The target is a bacterial gluconate 2-dehydrogenase subunit 3 family protein.

Target sequence: MKTTRREMLYASGIGLLSFALGDGHVLLSPRAARAAGVKPRVLSAREEETLAALGERLVPGSRESGVSLYVDQQLAVSLEDCMLMIQYLGVDPPFTPFYRTGLSAINAWAESRHGEKFSELSDTQAESLIDDLSNEKLEGWEGPPQGLFYFVVRNDACDVQYGTQEGFARLNVPYAAHIVPPSEWG

Starting minibinder sequence: MLTDEEIEELYRKEYQKLYDEVKEQYPGFSKRETEDLAYLLFKRRNFPSMNQHLKQLMVKVFTR

This is the structural model for those sequences.
């Protein structure tokens, strides 16, 4: 009987996740976790800062919505419980190296071009670097495939910004989205 | 049976329909916000029922 509730939660988005806070664990949305000052568990402070900045550039609002803490929390769960899009994209688990090397690579390029870490770039500097990333023009890039990294982070940011109860409530969108299988595809 | 290219075109048509609906319902959204919400709705509607090949075609359409 209660498996129907699990199916409804899949349809309703990210929901509440378990975050370490103080001496215990608390169920919070990624947005609430960021507001509460939750620290990353898997990502370094620098990686978390870079991911938040990149996510914000890709999907405005996603830093405050908690994209970096969402990803960090999801990197710590078992594969069976993982909701990250990356699991469907031909990348072998664990997924931490994908994010870690991508964040390191974009910081290396920010430093090389502008002498600044990515989170400190001006709007123009960041947009130019992101355009090159998305067009796979960063020669000598030492991260995961550039377009794939761009897509994964943008997807994570969209999920957090729009795919939470908070996001749907703000937009006044009915969240019981009906999923129709594409049976005509075979 | 549909070819990969035909599937990709159907994805683009469904995405465009969602884009137009989002733009009409939320006229204050920027183009980027409209694109991102339409993408999320497309994904949540279609992604769970796709096999791996279909998911890869979706990624190809949305990483251009």
């Amino acid at each position: 009987m209660k498996t129907t509730r699990r199916e409804m939660l899949y349809a309703s988005g990210i929901g509440l996740l378990s975050f370490a806070l103080g001496d215990g664990h608390v169920l919070l949305s990624p947005r609430a976790a960021r507001a509460a000052g939750v620290k990353p568990r898997v990502l370094s402070a620098r990686e978390e800062e870079t991911l938040a900045a990149l996510g914000e550039r890709l999907v405005p609002g996603s830093r405050e919505s908690g994209v970096s803490l969402y990803v960090d929390q999801q990197l710590a769960v078992s594969l069976e419980d993982c909701m990250l899009m990356i699991q469907y994209l031909g990348v072998d688990p664990p997924f931490t190296p994908f994010y870690r090397t991508g964040l390191s690579a974009i910081n290396a390029w920010a430093e090389s071009r502008h002498g600044e870490k990515f989170s400190e770039l001006s709007d123009t500097q960041a947009e130019s670097l992101i355009d090159d990333l998305s067009n796979e023009k960063l020669e000598g890039w030492e991260g995961p495939p550039q377009g794939l990294f761009y897509f994964v982070v943008r997807n994570d940011a969209c999920d957090v910004q729009y795919g939470t109860q908070e996001g749907f409530a703000r937009l006044n969108v009915p969240y019981a989205a009906h999923i129709v299988p594409p049976s005509e595809w075979g | 049976m549909l070819t990969d290219e035909e599937i990709e075109e159907l994805y683009r048509k469904e995405y465009q329909k969602l884009y137009d609906e989002v733009k009409e319902q939320y006229p204050g959204f920027s183009k980027r916000e409209t694109e991102d919400l339409a993408y999320l709705l497309f994904k949540r509607r279609n992604f769970p029922s796709m096999n791996q090949h279909l998911k890869q075609l979706m990624v190809k359409v949305f990483t251009r």

All structures and binding effects described here are computed, and experiments would be needed to confirm them.

## Mutant 1

The binder mutation p.Phe47Ser gives a poorer predicted binder than the starting design. It replaces an aromatic ring in helix 2 with a small polar side chain. Neither sequence can be placed reliably on the target, so contacts cannot explain the loss. The starting design remains the running best.

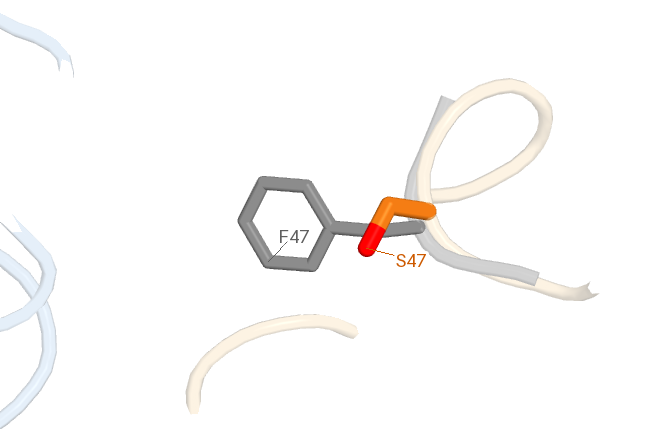
The p.Phe47Ser site, with the old binder overlaid on the new pose and no target residue near enough to draw; close-ups show the old side chain in gray, the new in orange and target residues in blue. In every panel, a dashed line is a polar contact in that particular model; the text goes by what most predictions agree on, which may be fewer bonds.

## Mutant 2

With p.Phe47Tyr, the modelled interface deteriorates. The ring is retained and gains a hydroxyl, but the binder's placement is still too uncertain to suggest a cause. The mutation is dropped.

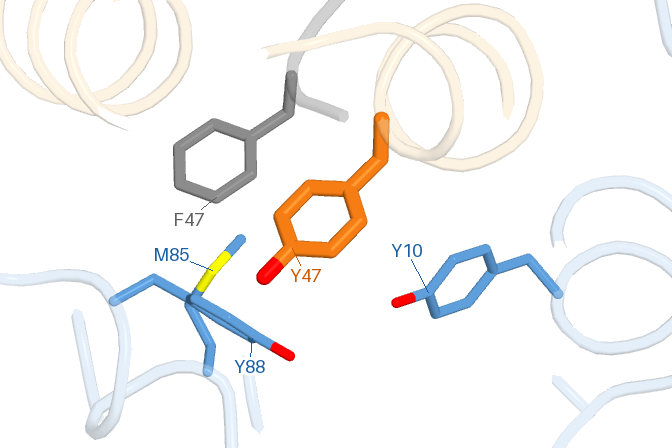
p.Phe47Tyr with target Tyr10, Met85 and Tyr88.

## Mutant 3

The mutation p.Asp36Asn brings a large predicted gain and becomes the running best. The binder now has a defined position on the target. From helix 2, Asn36 hydrogen-bonds to the backbone of target Leu58 and to target Arg154, and lies against target Val59 and Cys158.

Asparagine is about the size of aspartate, but it is neutral and can donate hydrogen bonds as well as accept them. It probably suits this partly nonpolar site because it can satisfy polar partners without burying a charge.

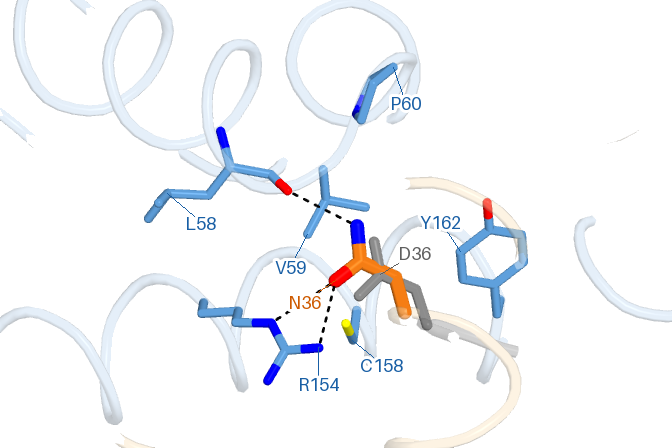
p.Asp36Asn with target Leu58, Val59, Pro60, Arg154, Cys158 and Tyr162.

## Mutant 4

A large predicted loss follows p.Asn51Gln, which is rejected. Neither side chain at this binder loop position touches the target consistently, yet the binder settles differently. The longer amide may disturb the loop between helices 2 and 3, although no direct contact accounts for the result.

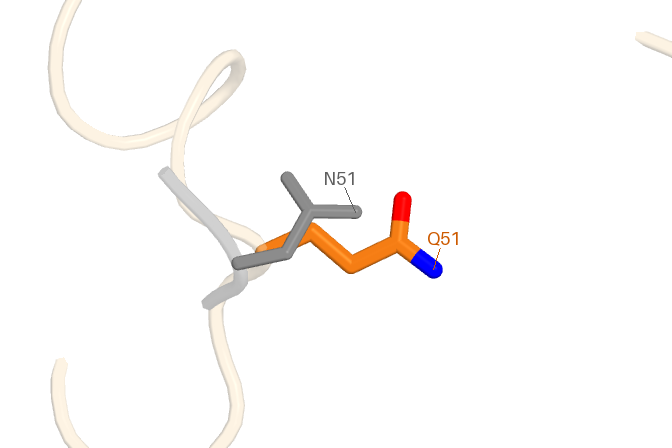
p.Asn51Gln, with the old binder overlaid on the new pose and no target residue near enough to draw.

## Mutant 5

Predicted binding is essentially unchanged by p.Glu35Gly, and the running best stands. This helix 2 position only grazes target Arg154, before and after. Binder Lys43 picks up a contact with target Tyr10, while binder Asn36 loses its contact with target Val59. The glutamate appears to contribute little despite the nearby positive charge.

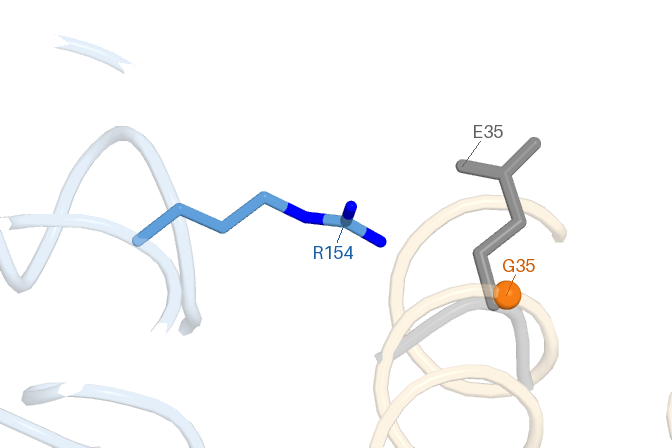
p.Glu35Gly with target Arg154.

## Mutant 6

The p.Val59Met mutant is a much poorer predicted binder and is discarded. In binder helix 3, valine rests against target Phe151, whereas methionine also reaches target Leu89 and Leu148. Binder Leu40 and Phe47 gain contacts with target Gly163 and Tyr10, respectively, and the backbone of binder Phe62 hydrogen-bonds to target Arg154.

These added contacts do not explain the loss. One possibility is that compact valine fits the hydrophobic patch with less strain than a long, flexible side chain.

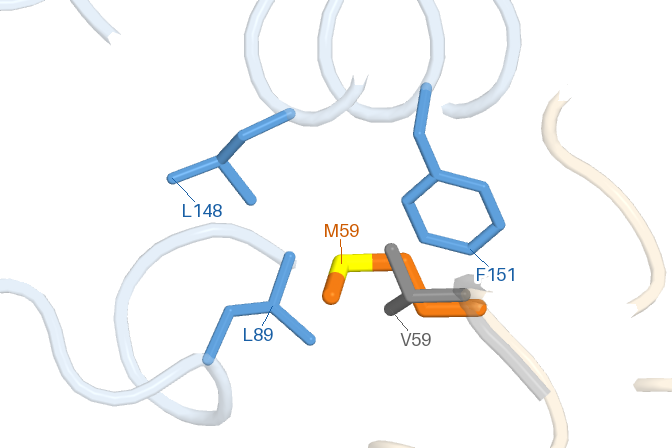
p.Val59Met with target Leu89, Leu148 and Phe151.

## Mutant 7

The modelled interface deteriorates with p.Glu33Ile, so it is not kept. Both residues at this helix 2 position merely brush target Tyr162, and the changes lie elsewhere. The salt bridge from binder Arg32 to target Glu127 disappears, as do the contacts of binder Tyr26 with target Leu171 and binder Asn36 with target Val59. New contacts from binder Phe29 to target Val173 and binder Val59 to target Leu148 apparently fail to compensate.

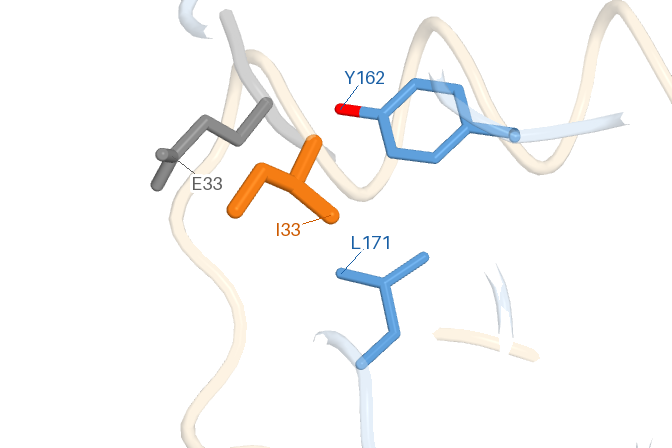
p.Glu33Ile with target Tyr162 and Leu171.

## Mutant 8

Tested again, now in the Asn36 background, p.Phe47Tyr produces a large predicted loss and is again dropped. Phenylalanine sits against target Met85, Tyr88 and Leu89. Tyrosine keeps Met85 and Tyr88 but loses Leu89, which binder Val59 now touches. The hydroxyl probably fits poorly in this hydrophobic patch, consistent with the earlier losses for serine and tyrosine at this position.

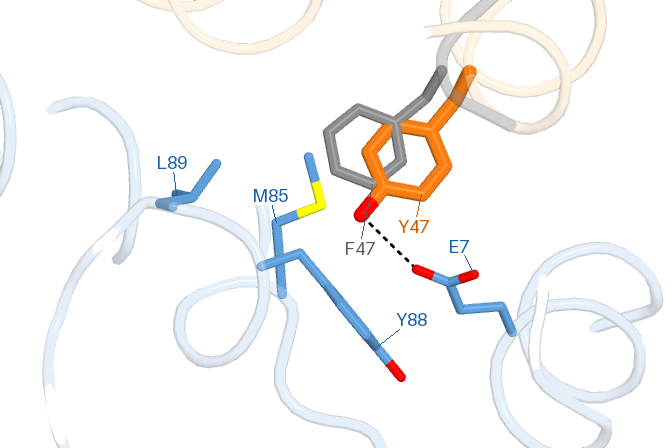
p.Phe47Tyr with target Glu7, Met85, Tyr88 and Leu89.

## Mutant 9

With p.Glu35Val, the modelled interface deteriorates sharply, and the running best is retained. Valine, like glutamate, has only a marginal contact with target Arg154, and the backbone of binder Phe62 gains a hydrogen bond to that arginine. The contacts leave the loss unexplained. Since glycine is tolerated here, valine's branched shape is a likelier cause than removal of the charge.

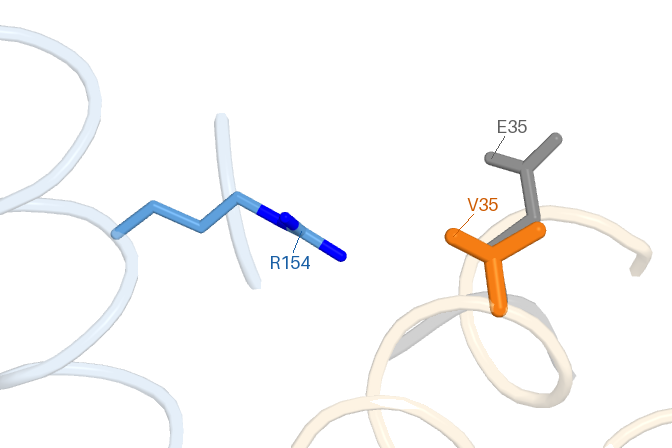
p.Glu35Val with target Arg154.

## Mutant 10

The mutation p.Tyr39Thr makes a far poorer predicted binder and is rejected. Tyr39 extends from helix 2 to lie against target Phe151, Arg154, Asn155 and Cys158, and hydrogen-bonds to Asn155. With threonine, the binder no longer has a reliable placement. Threonine retains a hydroxyl but lacks the ring's reach and surface, which suggests that Tyr39 anchors the interface.

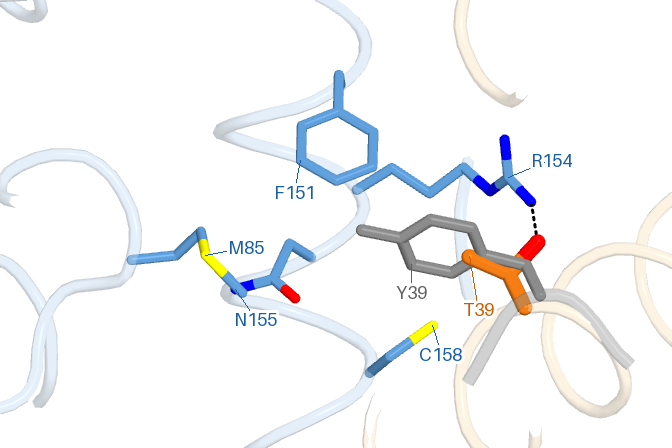
p.Tyr39Thr with target Met85, Phe151, Arg154, Asn155 and Cys158.

## Mutant 11

For p.Lys55Pro, the result is a large predicted loss, and lysine stays. Proline preserves this position's contact with target Tyr88, but the binder moves, bringing its Met58 against target Phe151 and its Val59 against target Leu89. Proline restricts the backbone and lacks the amide hydrogen used in helical hydrogen bonding, so it may distort helix 3.

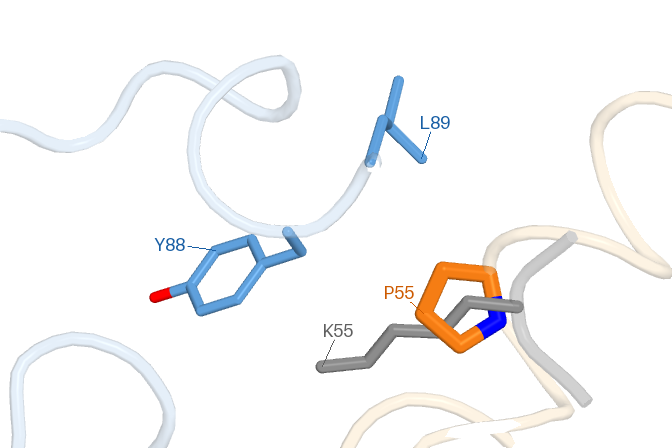
p.Lys55Pro with target Tyr88 and Leu89.

## Mutant 12

The modelled interface deteriorates markedly with p.Met58Phe, which is not carried forward. In binder helix 3, methionine only skims target Met85 and Phe151, while phenylalanine makes firmer contact with Phe151. That contact alone does not explain a loss, but the rigid ring may crowd a space that flexible methionine can adapt to.

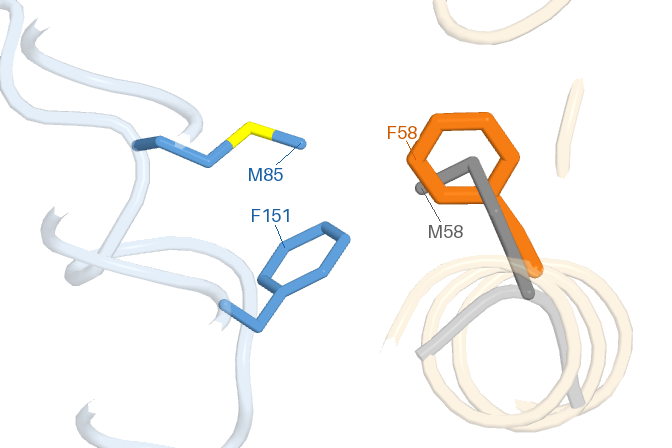
p.Met58Phe with target Met85 and Phe151.

## Mutant 13

The p.Lys55Met mutant is about level with the running best in predicted binding and does not replace it. Methionine retains the contact with target Tyr88 and adds target Leu89. Target Arg6 also gains a contact with binder Phe47 and a hydrogen bond to the backbone of binder Met50. Taken with the proline result, this suggests that position 55 needs a helix-compatible residue more than a positive charge.

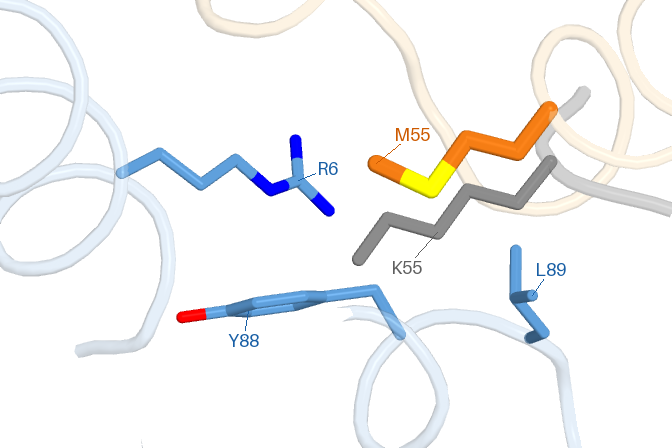
p.Lys55Met with target Arg6, Tyr88 and Leu89.

## Mutant 14

There is no appreciable predicted change with p.Asn51Asp, and asparagine is kept. Neither residue makes a lasting contact with the target. Because aspartate matches asparagine in length and glutamine is longer, this binder loop may be more sensitive to side-chain length than to charge.

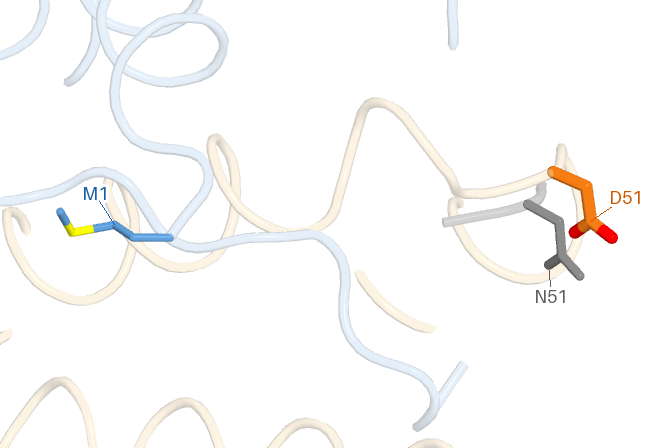
p.Asn51Asp with target Met1.

## Mutant 15

With p.Leu40Tyr, the modelled interface improves, and this mutant, which retains Asn36, becomes the running best. Leucine in helix 2 contacts target Cys158 and Tyr162, and tyrosine keeps both while extending to target Gly163. The binder also adjusts its position, so that its Asn36 meets target Tyr162 and its Val59 meets target Leu89.

Glycine has no side chain and can leave room on a helix surface for a flat ring. The gain may reflect this coverage, the repositioning or both.

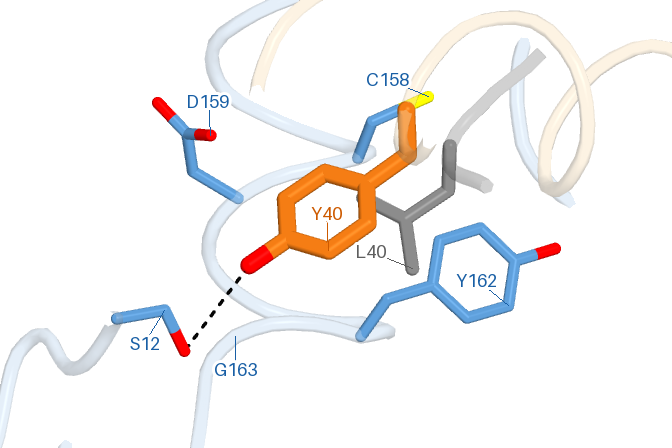
p.Leu40Tyr with target Ser12, Cys158, Asp159, Tyr162 and Gly163.

## Mutant 16

The mutation p.Arg64Tyr leaves predicted binding much as it is and is not adopted. At the binder's C-terminus, arginine grazes target Ser134. Tyrosine brushes target Ser134, Asn135 and Tyr150, and the binder reorients. These glancing contacts seem too peripheral to matter.

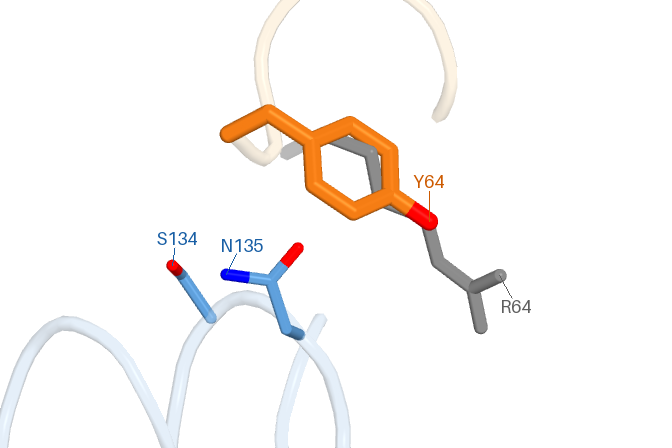
p.Arg64Tyr with target Ser134 and Asn135, with the old binder overlaid on the new pose.

## Mutant 17

Neither a clear predicted gain nor a loss results from p.Tyr26Ser, so the running best stands. From a binder loop, Tyr26 rests against target Leu171 and hydrogen-bonds to its backbone, whereas serine has no persistent target contact. These interactions therefore appear dispensable in this background.

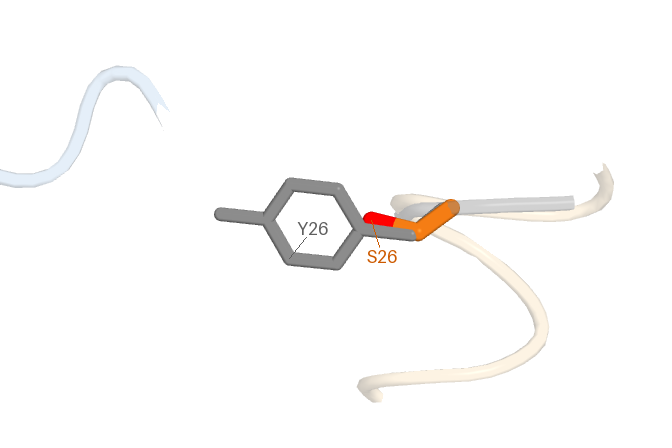
p.Tyr26Ser, with the old binder overlaid on the new pose and no target residue near enough to draw.

## Final design and target preferences

The best design overall is p.Asp36Asn + p.Leu40Tyr. It is a far better predicted binder than the starting design, and its interface is modelled with confidence.

Final sequence: MLTDEEIEELYRKEYQKLYDEVKEQYPGFSKRETENLAYYLFKRRNFPSMNQHLKQLMVKVFTR

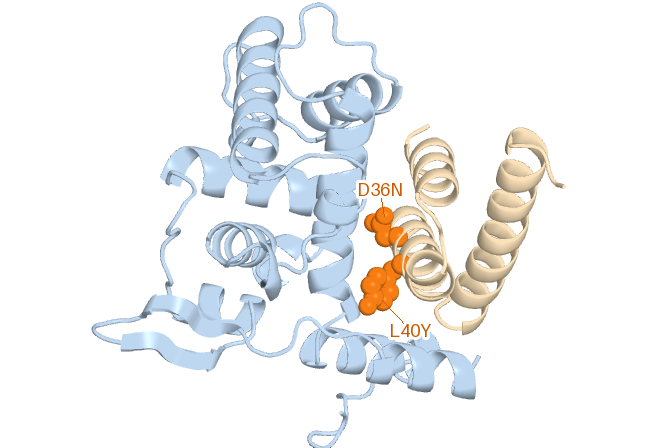
The final complex, with the target in pale blue, the binder in pale orange and the side chains changed by p.Asp36Asn + p.Leu40Tyr as orange spheres.

The predictions favor an interface built on binder helix 2. Position 36 calls for a neutral amide that bonds to target Arg154 and the Leu58 backbone. Tyrosine suits position 39, along target Phe151, Arg154, Asn155 and Cys158, and position 40, over target Cys158, Tyr162 and Gly163. At position 47, phenylalanine is preferred against target Met85, Tyr88 and Leu89.

In helix 3, the predictions favor compact valine at position 59, beside target Leu89 and Phe151, and flexible methionine at 58. Either lysine or methionine serves at 55. Other modelled contacts are untested by mutation, including salt bridges from binder Arg32 to target Glu127 and binder Lys43 to target Asp159, and the contacts of binder Leu37 with target Tyr162 and Leu171 and binder Phe62 with target Phe151.

The substitutions to avoid, on these predictions, are aspartate at binder position 36, threonine at 39, hydroxyl-bearing residues at 47, proline at 55, the larger side chains tried at 51, 58 and 59, and the branched hydrophobic ones tried at 33 and 35. Positions 26 and 64 appear more permissive. Across the interface, the predictions favor a close match of shape and polarity, and added contacts alone do not ensure a gain.